The target, a YlxR family protein from Actinomycetes: MRTCVGCRHRTSNSELLRVVAESGPSGSVAVPDPGRRRRGRGAWVHPDPKCLRRAERRRAFPRALRVAGPVDTSVVQEHLSGRSSGQGAHVMTDAGSVPRQASEGKQVDPS

The starting antibody Fv, heavy and light chains: VH: QVQLVQSGAEVKKPGASVKVSCKASGYISSQSDFVWVRQAPGQGLEWMGDLSWFWGSAFYSENFKGRVTMTRDTSTSTVYMELSSLRSEDTAVYYCARPSTSYPGDVHWGQGTLVTVSS VL: DIQMTQSPSSLSASVGDRVTITCQASQDIDGYLSWYQQKPGKAPKLLIYYASTLADGVPSRFSGSGSGQDYTLTISSLQPEDFATYYCLQTDSDTSTFGQGTKLEIK

The two are predicted to dock like this:
């Protein structure tokens, strides 16, 4: 059980995106950890734009990740915006809109 | 240097709508929110809502939900607040504000837009 | 919406005085409270965020404290330029709420 830093509900870890802090050029960066393989303290958020907005709006990530100073969440924003088009691929690689839960292993975003 | 420049004062009749613009100069982080606050003459500050620059979606005060719409145009770096079904009680100075992109220690304010609602 | 109640509504004090202003939320807001200063005819200025963190460029005589539902802004040694109206703002819920304001007058 973990608490979403956006809506602050306790729920199963399987329903939440883990996010960790890493160093970047301008300070800390929040990095998505969907595989749960990254080391360090994690923060947990529903993989839902509304919950990310709540967390950003109140600046919940610095507190949850125990980092001093600002945390850049742009990588998490991009992760969630691509997530609505399917797994293992990015919207830029397919013709037209990608269905919710885009199917079939053909549409992998290359790099 | 970030500046927020709002549209000019407006005079409206009851029942009309008003759309106030707020143009940002300089860099706008994807983490930016744009907040709208109003202040009636001699009264306190009232939060109206805020808009996510990245998502384009807003949270609204319940006092205005249903009458207020906040939008943005990324190509012109402009956010908008539209208030419909105006009443005399809506006479106020309307401010837009932008908290710092990564840290709320620095908040930039627009100059304010006076909206007068009179018959 | 979360209700925010400020006390007092107005206050007179002398230069050098220690001044406190309180803000009470209708529910626990977990420290997501900011303090703003507004002078007549001007936009508000952020003083404190996260209940106790001083905003950039704000003099150290300003401080904030509190948790849960109860928060305090303190000016340790009042200066003439501190004449203003002070507002708290909660940002915990999907909607934010200002307190009604405290007008600080310098004797």

Residues are numbered sequentially along each chain, not by an antibody convention. Every structure and every verdict on binding here came from computation rather than experiment.

The site was largely helical and rich in arginine. Heavy Asp50 formed salt bridges with target Arg53 and Arg57, while light Asp30, Asp92 and Asp94 together engaged target Arg8, Arg54, Arg58 and Arg63. Heavy Phe54, Trp55 and Phe59 laid aromatic rings against the target's helices, and heavy Ser30 and Gln31 hydrogen-bonded to target Gln77 and Thr73, respectively.

## Candidate 1: heavy F59R

Heavy F59R produced a large predicted loss against the starting design. The phenylalanine had rested against target Lys50, Arg53 and Arg57, whereas the arginine variant could not be placed reliably. A ring can lie along such basic side chains, but another positive charge was probably repelled.

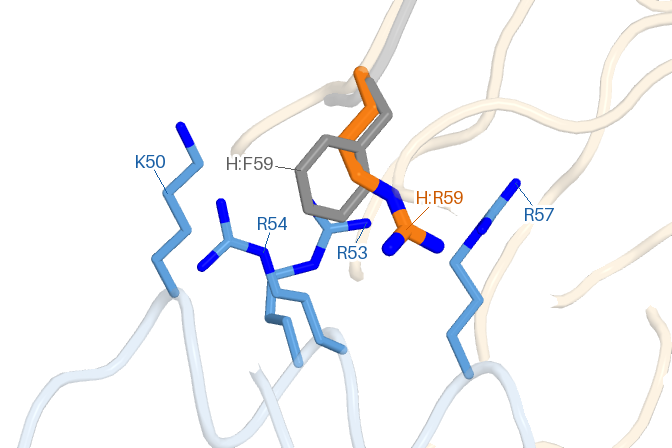
Heavy F59R is laid onto the earlier pose, with the old side chain gray, the new one orange, and target Lys50, Arg53, Arg54 and Arg57 blue. These views use one predicted model apiece and draw its polar contacts as dashes; a bond that most other predictions lack is treated as absent in the text.

## Candidate 2: heavy S30P

Heavy S30P ranked worse. Serine had hydrogen-bonded to target Gln77 through both backbone and side chain. Proline, which lacks an amide hydrogen and a hydroxyl, only grazed it. The shifted pose brought heavy Pro104 against target Pro70, apparently too little compensation.

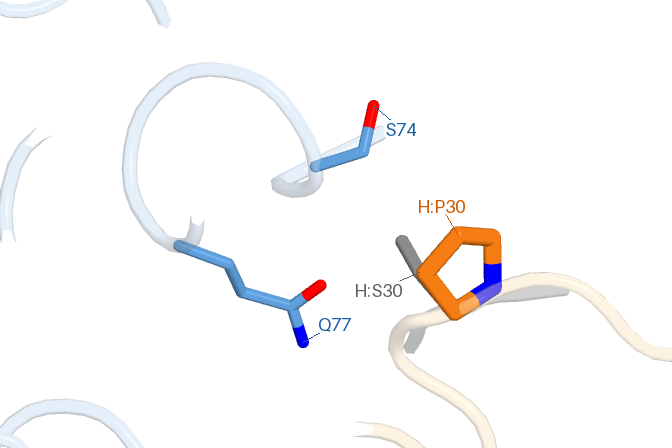
Heavy S30P appears near target Ser74 and Gln77, with the old binder laid onto the new pose.

## Candidate 3: heavy S30L

With heavy S30L, predicted binding was weaker. Leucine kept the backbone bond to target Gln77 and leaned on Ser74, but heavy Trp55 lost contact with target Leu80. Both replacements at this position removed the hydroxyl, suggesting that its bond to Gln77 mattered.

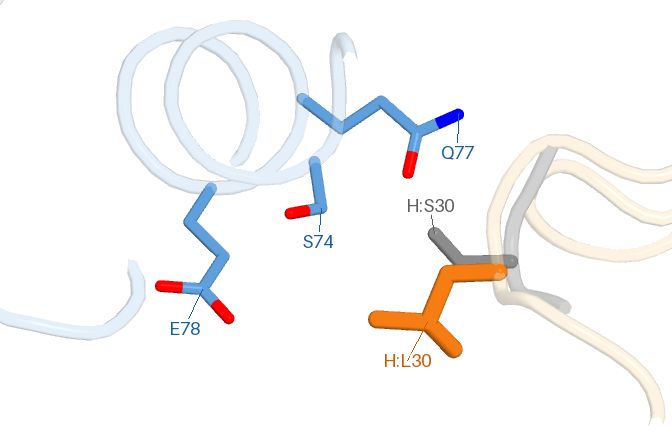
Heavy S30L is shown with target Ser74, Gln77 and Glu78.

## Candidate 4: heavy P104T

Heavy P104T left the ranking about level and was not kept. Proline had lain against target Arg59, which threonine hardly reached. Heavy Tyr103 took up contact with that arginine as the pose moved, perhaps making up the difference.

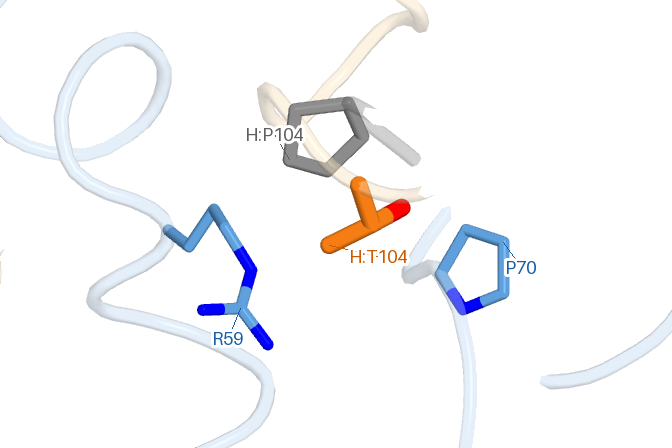
Heavy P104T is shown with target Arg59 and Pro70.

## Candidate 5: heavy Y103H

Heavy Y103H performed much like the running best in silico and was set aside. Tyrosine had only brushed target Pro70, and histidine found no lasting partner, so there was probably little to lose.

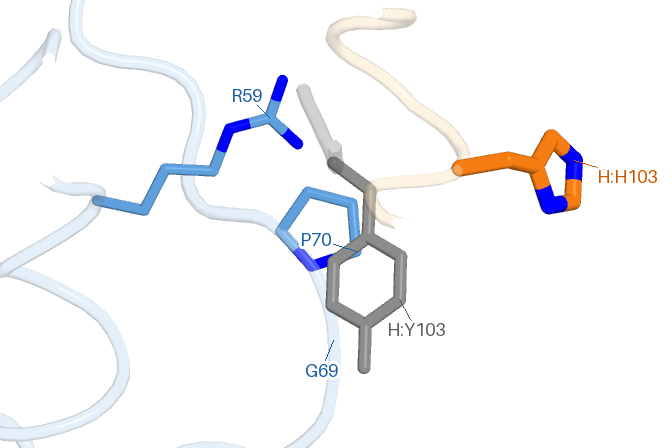
Heavy Y103H appears beside target Arg59, Gly69 and Pro70.

## Candidate 6: heavy W55Q and light D92S

Together, heavy W55Q and light D92S made no clear predicted difference, and the pair was not retained. Tryptophan had covered target Pro49, Arg53, Leu80 and Ser81. Glutamine kept only Pro49 and Arg53, adding a hydrogen bond to the Pro49 backbone. Light Ser92 preserved a backbone bond to target Arg58 but gave up the salt bridges to Arg8 and Arg58. This result alone could not separate the changes.

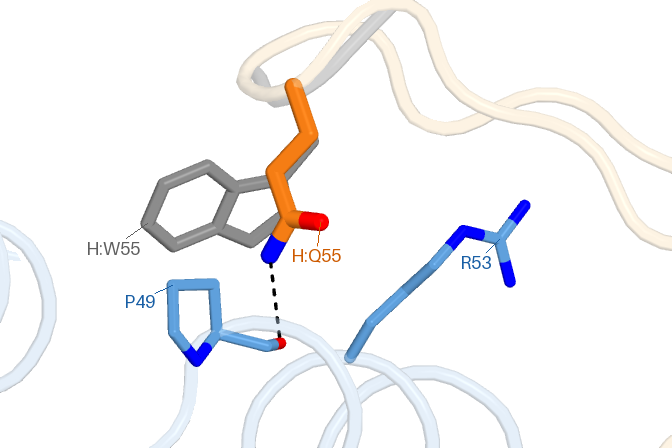
Heavy W55Q appears with target Pro49 and Arg53, the old binder overlaid on the new pose.

## Candidate 7: heavy Y103F

Heavy Y103F ranked about the same, leaving the running best in place. Tyrosine's faint contact with target Pro70 gave way to no persistent contact, which suggested that the hydroxyl contributed little in this design.

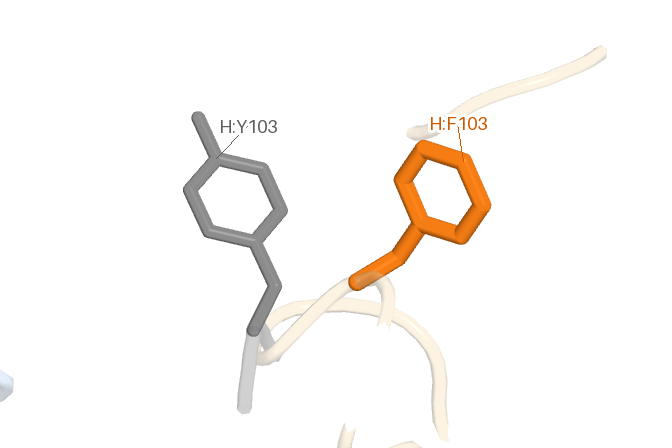
Heavy Y103F is shown with the old binder on the new pose and no target residue near enough to draw.

## Candidate 8: light D94Q

The modelled interface deteriorated with light D94Q. A salt bridge to target Arg54 was exchanged for a backbone hydrogen bond to Arg57, and heavy Phe59 slipped off that same Arg57. A neutral amide seemed a poor substitute for a negative charge here.

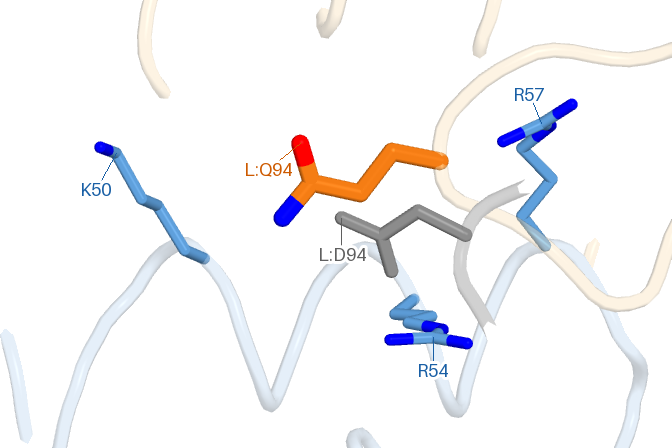
Light D94Q is shown with target Lys50, Arg54 and Arg57.

## Candidate 9: light S93E

Light S93E underperformed in silico. Serine and glutamate made the same backbone hydrogen bond to target Arg57, so the contacts did not explain the loss. Even on this basic surface, the added acid found no salt bridge.

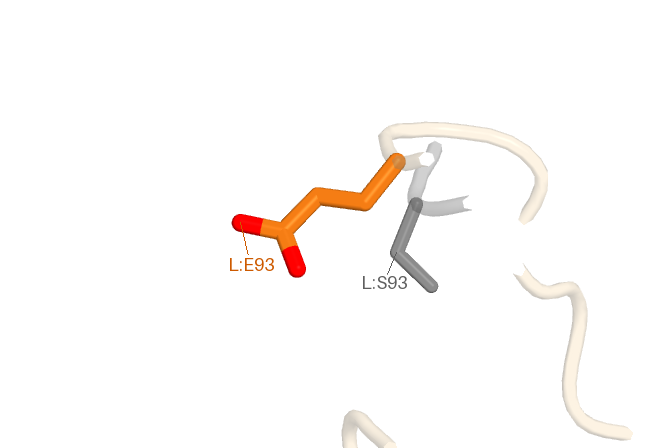
Light S93E is shown with no target residue close enough to draw.

## Candidate 10: light D92S

Light D92S alone gave a predicted gain and became the running best. The pose shifted, and salt bridges to target Arg8 and Arg58 gave way to a hydrogen bond with Arg8, while the backbone bond to Arg58 survived. The smaller side chain may have let the loop settle more comfortably. In hindsight, heavy W55Q had probably cancelled this benefit in candidate 6.

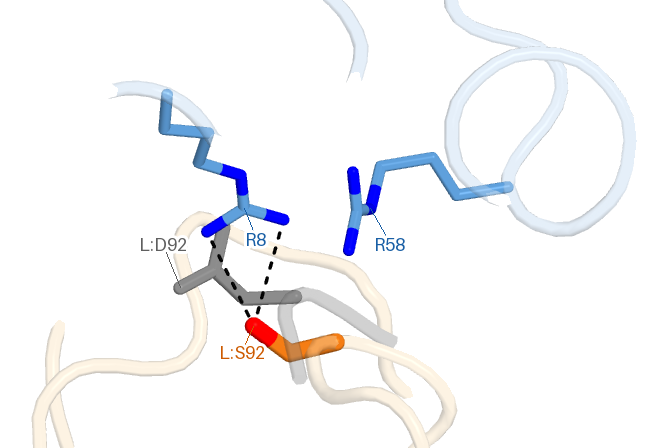
Light D92S appears beside target Arg8 and Arg58.

## Candidate 11: heavy G56D and T101I

Adding heavy G56D and T101I weakened predicted binding. Heavy position 56 had no stable target contact before or after, while position 101 traded contact with target Glu56 for a backbone bond to Arg59. Losing either glycine's flexibility or threonine's contact could have been responsible.

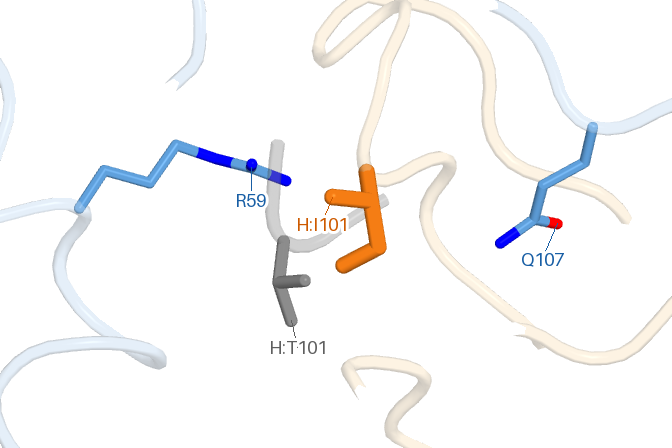
Heavy T101I appears with target Arg59 and Gln107, the old binder overlaid on the new pose.

## Candidate 12: light Y32F

Light Y32F ranked worse than the running best. Either ring sat against target Arg58, but the pose moved and heavy Asp50 no longer fitted closely against target Arg57. The hydroxyl may have helped indirectly, since the contacts showed no bond from it to the target.

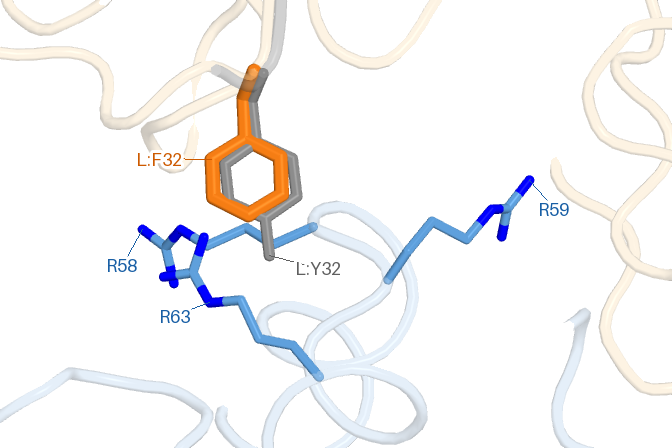
Light Y32F is shown with target Arg58, Arg59 and Arg63, the old binder laid onto the new pose.

## Candidate 13: heavy L51E

With heavy L51E, the modelled interface deteriorated sharply. Both residues merely skimmed target Arg53, yet light Asp30 lost its salt bridge to target Arg63. Leucine may have supported the CDR-H2 loop from within, a role for which a charged side chain is poorly suited.

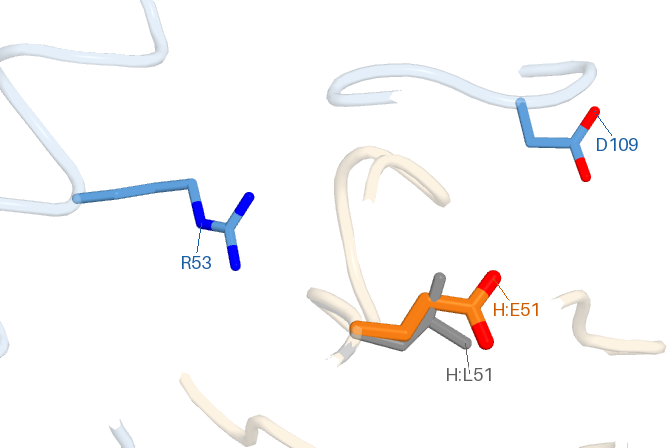
Heavy L51E appears with target Arg53 and Asp109, the old binder overlaid on the new pose.

## Candidate 14: heavy L51W and Y103V

Heavy L51W with Y103V brought a large predicted loss. Tryptophan lost leucine's marginal contact with target Arg53. Tyrosine had rested on target Pro70 in the running best, whereas valine only grazed Arg59. Heavy Ser30 also lost its bonds to target Gln77. Disturbing heavy Leu51 was a plausible cause given candidate 13, although Y103V could have contributed.

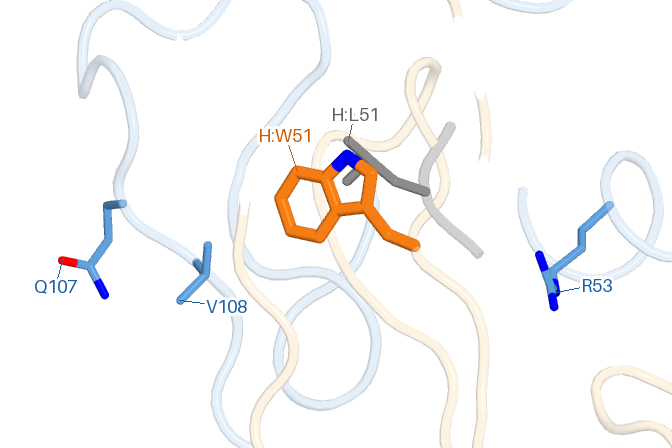
Heavy L51W is shown with target Arg53, Gln107 and Val108.

## Candidate 15: light I29D

Light I29D outperformed the running best in silico and was carried forward with light D92S. Isoleucine had scarcely met target Arg8, and aspartate scarcely met Arg58. In the shifted pose, however, light Asp30 gained a salt bridge and a backbone bond to target Arg58, and light Tyr50 hydrogen-bonded to target Arg59. The benefit probably came through these neighbours, even though light Ser92 lost its backbone bond to Arg58.

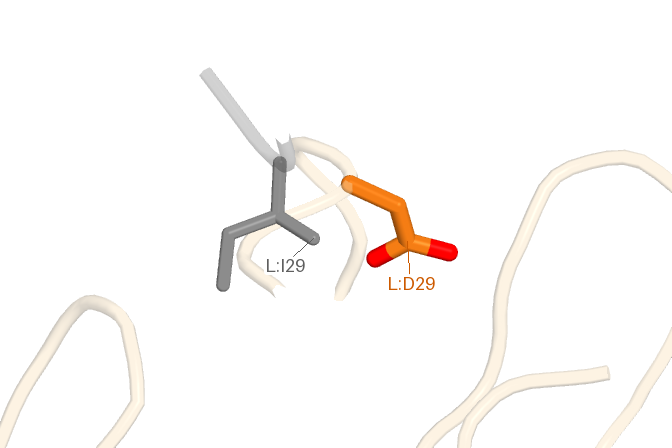
Light I29D appears with no target residue near enough to draw.

## Candidate 16: heavy Q31N and P99V

Heavy Q31N with P99V made predicted binding stronger, and both were kept. The shorter asparagine preserved glutamine's hydrogen bonds to target Asp72 and Thr73 with less surface contact. Valine just reached target Arg59, where proline had had no regular partner.

Nearby, heavy Ser102 settled against target Val71 with a backbone-to-backbone hydrogen bond, and heavy Tyr103 gained contact with target Pro70, although light Asp30 released target Arg58. Removing proline may have freed CDR-H3 to adjust, but neither change was tested alone.

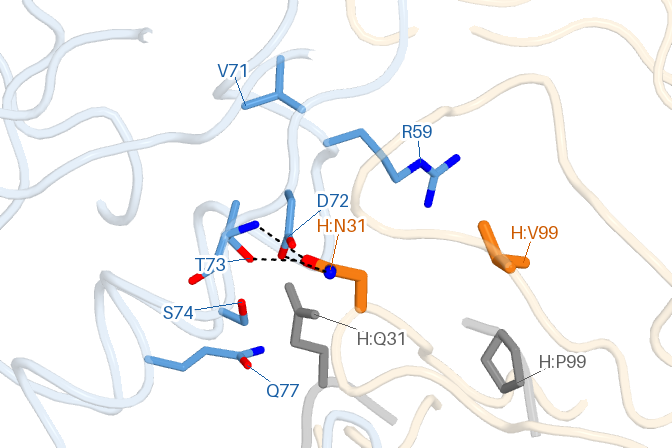
Heavy Q31N and P99V are shown with target Arg59, Val71, Asp72, Thr73, Ser74 and Gln77.

## The resulting design and its lessons

The overall best combined light I29D and D92S with heavy Q31N and P99V. It ranked far better than the start, and its interface was predicted with confidence.

Its sequence: VH: QVQLVQSGAEVKKPGASVKVSCKASGYISSNSDFVWVRQAPGQGLEWMGDLSWFWGSAFYSENFKGRVTMTRDTSTSTVYMELSSLRSEDTAVYYCARVSTSYPGDVHWGQGTLVTVSS VL: DIQMTQSPSSLSASVGDRVTITCQASQDDDGYLSWYQQKPGKAPKLLIYYASTLADGVPSRFSGSGSGQDYTLTISSLQPEDFATYYCLQTSSDTSTFGQGTKLEIK

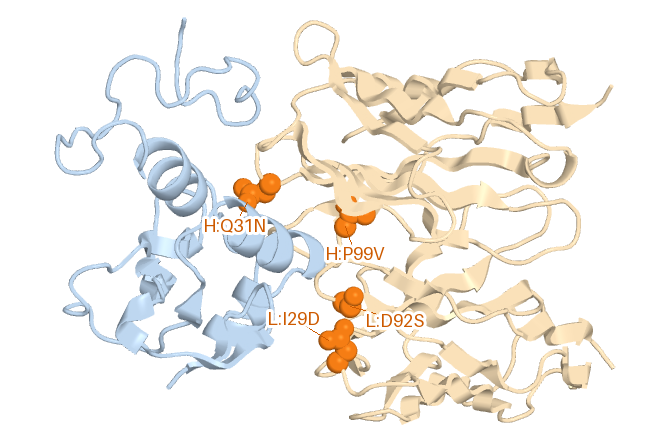
The whole final complex shows the target in pale blue, the binder in pale orange, and side chains that differ from the start as orange spheres.

The predictions favored well-placed acids against the target's arginines. In the final model, heavy Asp33 and Asp50 paired with target Arg53, with Asp50 also reaching Arg57. Light Asp29, Asp30 and Asp94 paired with target Arg58, Arg8 and Arg54, respectively. Placement seemed to matter more than total charge, since serine outranked the acid compared with it at light positions 92 and 93.

Aromatic rings supplied broad contact, with heavy Phe54, Trp55 and Phe59 across the target's helices and light Tyr32 against target Arg58. Small polar residues at heavy positions 30, 31 and 102 held the target's stretch from Val71 to Gln77. Heavy positions 103 and 104 tolerated the single changes tried in the starting design.

The predictions argued against a positive charge at heavy 59, removing the hydroxyl at heavy 30 or light 32, neutralizing light Asp94, and replacing heavy Leu51. Overall, they favored a binder that kept its aromatic contacts and placed acids and small polar side chains where they could reach a partner.